# Antibody Fv variants against a bacterial putative zinc ribbon domain-containing protein

Target, a putative zinc ribbon domain-containing protein: MNCESCAIPMPKPEDHGAGDITNKYCKFCAPDGNLRNREEVRQGWIKALMRWEKISIQEAEKKVDEAMPKMPAWRDS

Starting Fv, numbered sequentially along each chain: VH: EVQLVESGGGLVQPGGSLRLSCAASGFTFSDHAMHWVRQSPGKGLEWVARIEPKSGDTRYADSVKGRFTISADTSKNTAYLQMNSLRAEDTAIYYCSRGDPFLEDVLDYWGQGTLVTVSS VL: DIQMTQSPILLSASVGDRVTITCRASQDVKNFLAWYQQRTNGSPRLLIYSVSLLQSGVPSRFSGSRSGTDFTLTISSLQPEDEADYYCQQNLSDHPTFGAGTKVEIK

Backbone model:
Amino acid sequence: MNCESCAIPMPKPEDHGAGDITNKYCKFCAPDGNLRNREEVRQGWIKALMRWEKISIQEAEKKVDEAMPKMPAWRDS
Amino acid sequence: EVQLVESGGGLVQPGGSLRLSCAASGFTFSDHAMHWVRQSPGKGLEWVARIEPKSGDTRYADSVKGRFTISADTSKNTAYLQMNSLRAEDTAIYYCSRGDPFLEDVLDYWGQGTLVTVSS
Amino acid sequence: DIQMTQSPILLSASVGDRVTITCRASQDVKNFLAWYQQRTNGSPRLLIYSVSLLQSGVPSRFSGSRSGTDFTLTISSLQPEDEADYYCQQNLSDHPTFGAGTKVEIK
């Protein structure tokens, strides 16, 4: 199961928001169980890609800005 | 209640060593990057080091790289700063701070600080 | 390293005044900017992150904005408890950096 906000895999209960396996958002996007502000998620996703893929902010911004509007949490905004 | 308590500061001669500890409580320690930030009268706030406890990923300011080592023990909910080859310019109050789980360099809680004085 | 230049260094104002502190980044930091408050004998406290988002428990009289590489912290009506040092921080780069601080005094 992947986070419906940022697409990261959530294979374990602790990967889900508030440790609730029924939560469709991950612990990063919904640390208290409720989905964060869109800009918070955008910034976190950008920083995570820069670390994981070792890419520039410009490349990360482009990837996030292309992917994020397609996610279930954000595609209507 | 989130708490961060620093300890291990003191007076040390140039070239000496100290180990700082940051005991954490009130949150899931492994979910947060842990930081050391120091403050001195002449230089204000200066970020020193960061560790992500799960991965062990670390980063250091250029001014301390090779001399300081940040570490974490998740079983004790404690972060450490091993400071070697200390210099007079390392004299500061050292704060432990917690990063947001996702915005890891946004420092949402800070300890009380511990004073390190490096003097002959 | 990205330098953060704060102004003014010292600001003296009366209770009820609108207070504005500025911070300029030496290069584009996008929206990766936070503001911290430090009262006399206290530790820094997060006020604002991502330019304009208030940390939980921070009064709504605090706000933040951006114009390019210039960032502003505003206190809409200064209160006695707002007497403190204020620091901006960029957190885009691998080496976060702080401004030198602005001291806000009640006159």

All structures and binding outcomes below came from computational prediction, and none was measured.

1. Heavy F102D gave a large predicted loss against the starting design, which remained the reference. In CDR-H3, the phenylalanine had nestled against target F28, V41, G44 and W45. With aspartate the Fv could not be placed reliably, probably because a short, charged side chain was a poor match for this nonpolar patch.

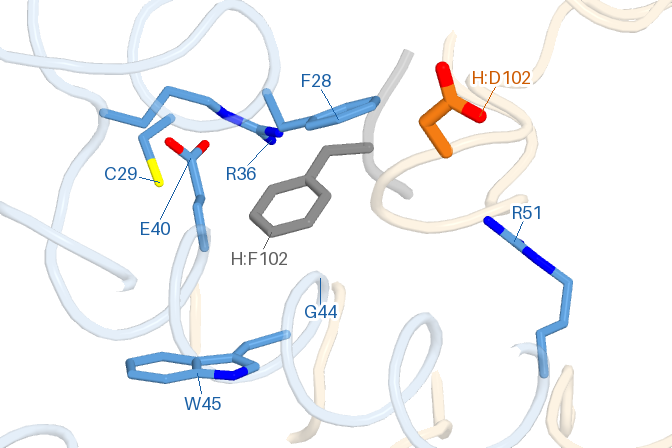
Heavy F102D with target F28, G44 and W45, showing the old side chain in gray, the new one in orange and target residues in blue. Here and below, any dashes link polar atoms that lie close in one sampled model; a bond that most other predictions lack is treated as absent in the text.

2. Heavy F102M together with light F32H was computed to be strongly unfavorable, and neither was kept. The pair removed both the CDR-H3 ring and a CDR-L1 ring that had lain against target Q43, I46, K47 and I57. No dependable binding geometry emerged. Lost hydrophobic packing was a plausible cause, but the two effects could not be separated.

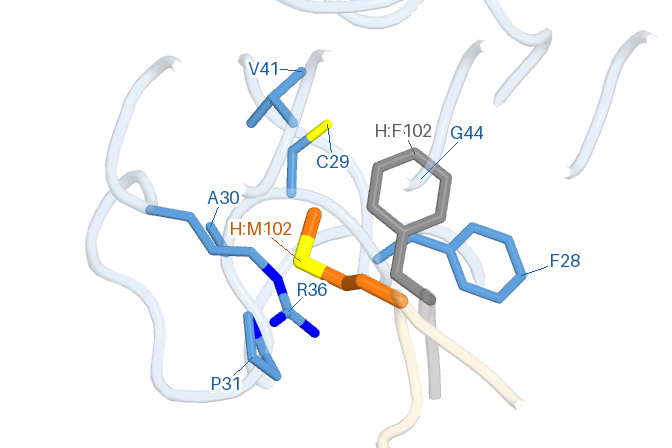
Heavy F102M, laid onto the reference pose, with target F28, V41 and G44.

3. Heavy F102W was expected to reduce affinity and was dropped. Tryptophan still met target F28, G44 and W45 and reached C6 and A48, but left V41. Heavy E104 gained packing with target R51, while light F32 lost target I46. The larger ring apparently fitted the patch less well despite its longer reach.

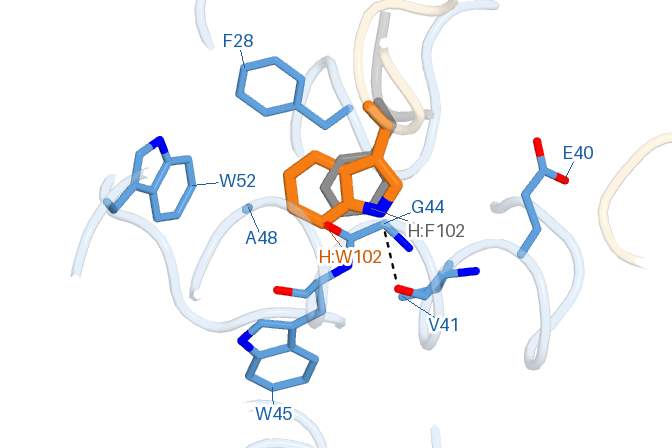
Heavy F102W with target F28, V41, G44, W45 and A48.

4. The predicted effect of heavy D105N was negative, so aspartate stayed. Both side chains at this CDR-H3 position only grazed target K47, and the contacts did not explain the result. Removing a negative charge near the lysine may have weakened an electrostatic attraction.

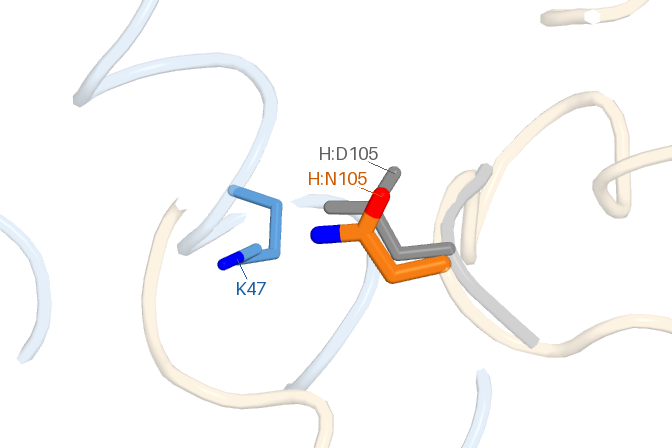
Heavy D105N with target K47.

5. Heavy E104I brought a predicted gain and entered the reference. In CDR-H3, the glutamate's salt bridge to target R51 gave way to isoleucine packing against the same arginine, while light K30 lost contact with target I57. Arginine offers a hydrocarbon stem as well as a charge, and covering it may have been worth more than an ion pair competing with water.

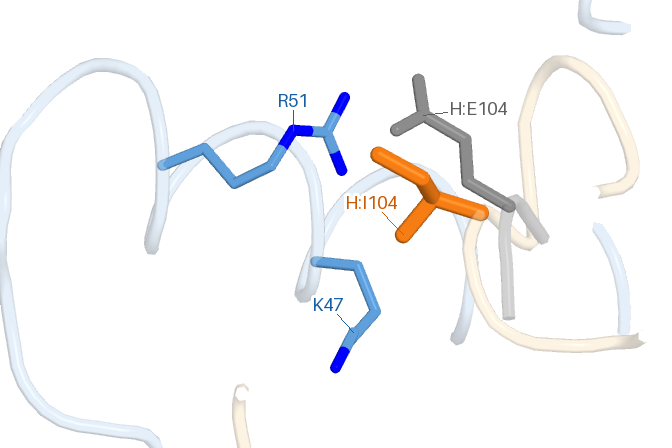
Heavy E104I with target K47 and R51.

6. Heavy D57V left predicted affinity about unchanged and was not adopted. Neither aspartate nor valine made a lasting contact with the target from this CDR-H2 position, which likely explained why the change in chemistry mattered so little.

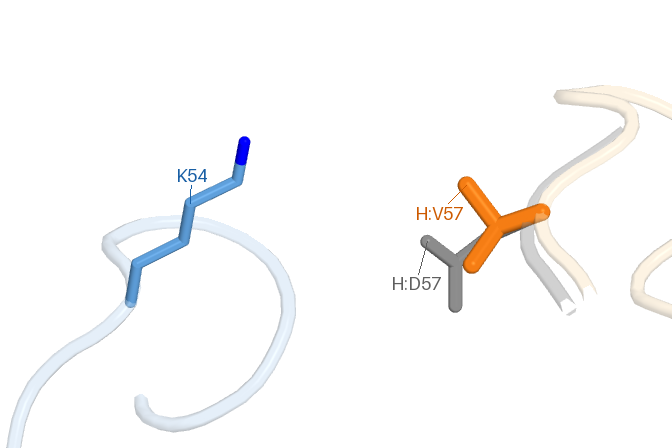
Heavy D57V with target K54.

7. Light L53I was computed to be roughly neutral, and the reference stood. The CDR-L2 leucine had touched target N37 and E40, whereas isoleucine touched only E40. The contact with target N37 therefore seemed to contribute little.

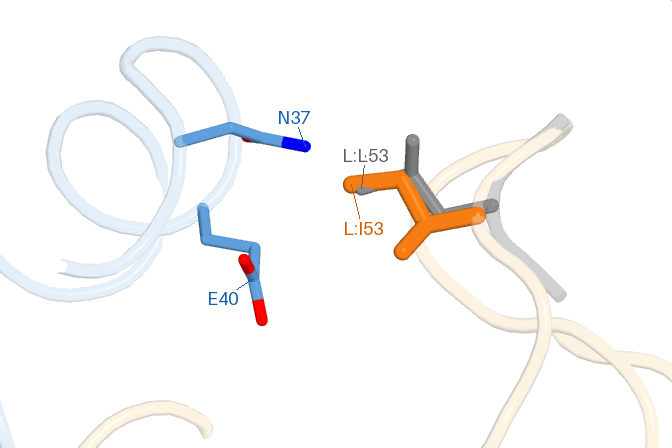
Light L53I with target N37 and E40.

8. Heavy L103Y was expected to reduce affinity sharply and was discarded. The CDR-H3 leucine had rested on target E40 and Q43. Tyrosine hydrogen-bonded to the backbone of target E40 and lay against Q43 and G44. Heavy F102 gained contacts with target A48 and R51, and light K30 regained target I57. However, light N31 and S50 lost their hydrogen bonds to target Q43, and light F32 lost target I46. The bulkier ring may have disturbed the light chain's fit along the helix.

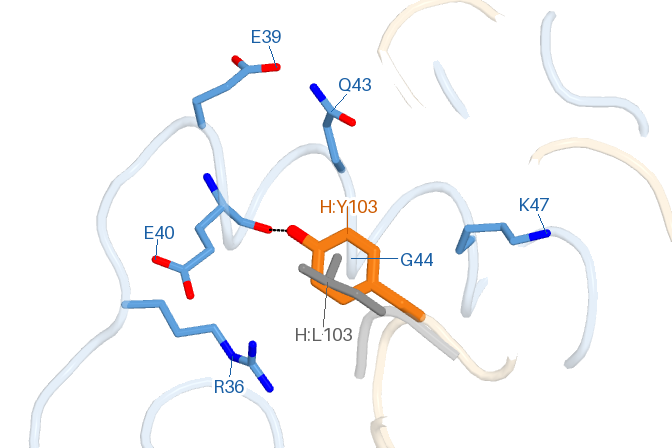
Heavy L103Y with target E40, Q43 and G44.

9. Combining heavy L103V with light F32L produced a large predicted loss, leaving the reference unchanged. Valine gave up target E40 and Q43 and merely brushed G44 and R51, while leucine retained only target K47 of the former ring's partners. Heavy F102 again reached target A48 and R51, but light N31 and S50 lost their hydrogen bonds to target Q43, and heavy D105 lost a salt bridge to target K47. The smaller side chains probably underfilled the interface, though either could have dominated.

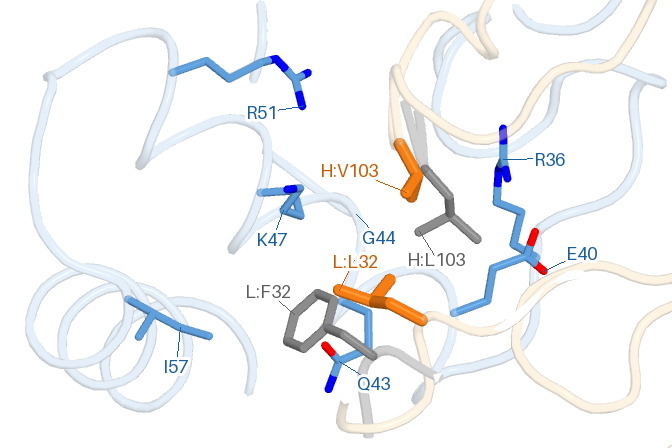
Light F32L and heavy L103V with target E40, Q43, K47 and I57.

10. For heavy P101I the predicted effect was positive, and this variant became the reference. Proline in CDR-H3 had contacted target F28, and isoleucine extended that packing to K27. Light K30 regained target I57, while heavy F102 lost a contact with target C29. Fuller coverage of the target loop was a likely reason, although releasing proline's backbone constraint could also have helped.

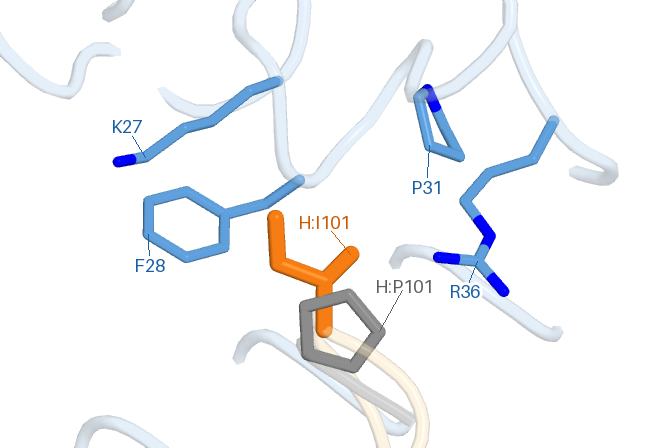
Heavy P101I with target K27, F28, P31 and R36.

11. Light S50I with light L53I was expected to enhance affinity, and both CDR-L2 replacements were carried forward. Light position 50 exchanged a hydrogen bond to target Q43 for packing across E39, E40 and Q43, presumably on their methylene groups. Light I53 kept target E40 but not N37. Elsewhere, heavy I101 reached target P31, and light N31 lost a hydrogen bond to target E39. The earlier neutral result for light L53I suggested a role for S50I, but that replacement was never tested alone and the two may have cooperated.

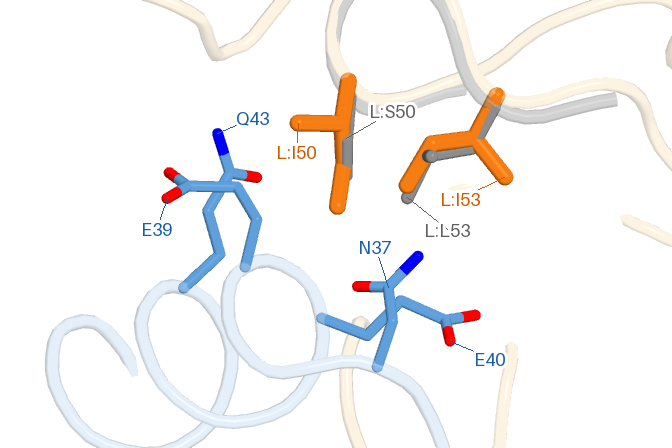
Light S50I and L53I with target N37, E39, E40 and Q43.

12. Heavy D31W plus light F32N was computed to be unfavorable, and neither was retained. In CDR-H1, tryptophan touched target E14 and K27 but could not form the aspartate's salt bridge to K27. In CDR-L1, asparagine offered a hydrogen bond to target K47 in place of packing with Q43, K47 and I57. The salt bridge from heavy D105 to target K47 and the hydrogen bond from light N31 to target Q43 also disappeared. The missing charge, the missing ring or both could have been responsible.

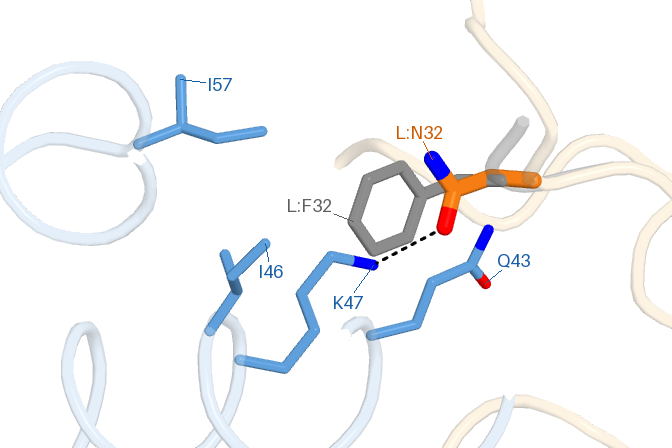
Light F32N with target Q43, I46, K47 and I57.

13. Heavy E52S made little predicted difference, so the reference kept its glutamate. That CDR-H2 residue had formed a salt bridge with target R51, whereas serine had no persistent partner on the target. The ion pair appeared dispensable, in keeping with the result for heavy E104I.

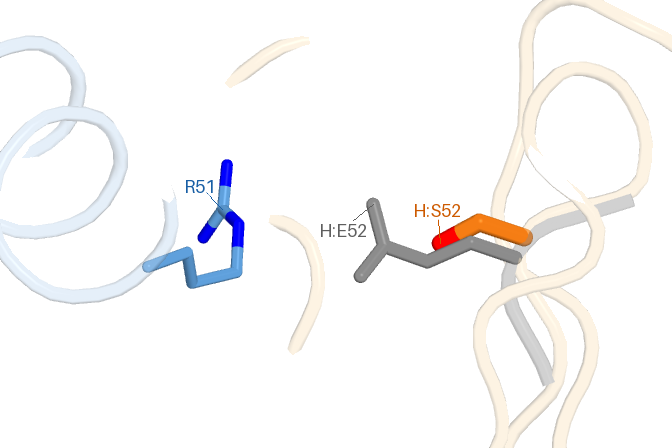
Heavy E52S with target R51.

14. A large predicted loss followed heavy I104D, and isoleucine was retained. Aspartate abandoned target R51 to lie against K47 and form a salt bridge with it. Although heavy F102 gained target R36, heavy I101 lost target K27 and P31, and heavy L103 lost target Q43. The new charge pair apparently could not make up for the packing lost along CDR-H3.

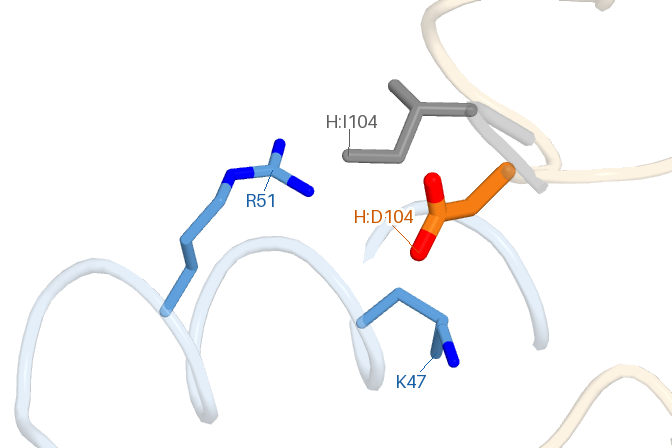
Heavy I104D with target K47 and R51.

15. The predicted effect of light S93T was negligible, and it was not taken up. Serine and threonine each made only glancing contact with target K47 from CDR-L3, so the extra methyl group seemed to find nothing useful to cover.

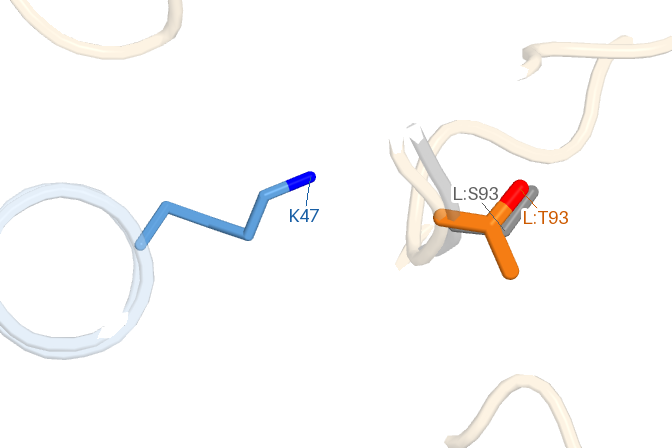
Light S93T with target K47.

The best design was variant 11, which carried heavy P101I and E104I with light S50I and L53I. It showed a large predicted gain over the start, and its interface was modelled with confidence.

Final Fv: VH: EVQLVESGGGLVQPGGSLRLSCAASGFTFSDHAMHWVRQSPGKGLEWVARIEPKSGDTRYADSVKGRFTISADTSKNTAYLQMNSLRAEDTAIYYCSRGDIFLIDVLDYWGQGTLVTVSS VL: DIQMTQSPILLSASVGDRVTITCRASQDVKNFLAWYQQRTNGSPRLLIYIVSILQSGVPSRFSGSRSGTDFTLTISSLQPEDEADYYCQQNLSDHPTFGAGTKVEIK

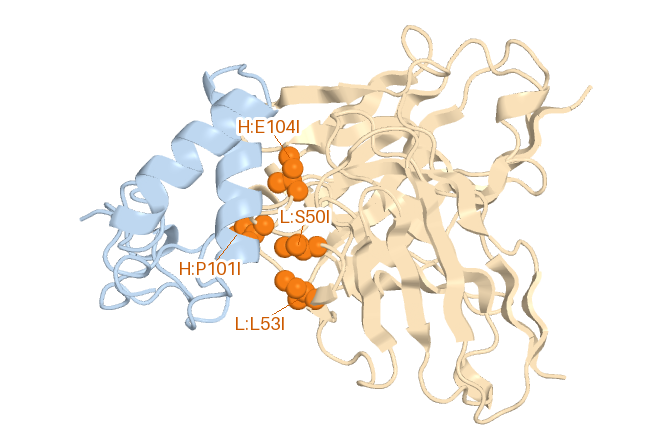
The final complex, with the target in pale blue, the Fv in pale orange and side chains that differ from the start as orange spheres.

The predictions favored closely fitted hydrophobic side chains in CDR-H3: isoleucine at heavy 101 against target K27, F28 and P31, phenylalanine at heavy 102 against target F28, V41, G44 and W45, leucine at heavy 103 against target Q43, and isoleucine at heavy 104 against target R51. They also favored the isoleucine pair at light 50 and 53, over the helix around target E40. Phenylalanine at light 32, spanning target Q43, K47 and I57, appeared worth keeping, although it was only ever replaced alongside another residue.

Around this core, the predictions preferred aspartate to asparagine at heavy 105, near target K47. The best model also kept salt bridges from heavy D31, heavy D100 and light K30 to target K27, R36 and E61, respectively, along with light-chain hydrogen bonds to target E40, Q43 and K47, though none of these was tested in isolation. The single replacements at heavy 52, heavy 57 and light 93 mattered little. The choices to avoid, by these predictions, were acidic residues at heavy 102 or 104, bulkier rings at heavy 102 or 103, and shrinking heavy 103 and light 32 together.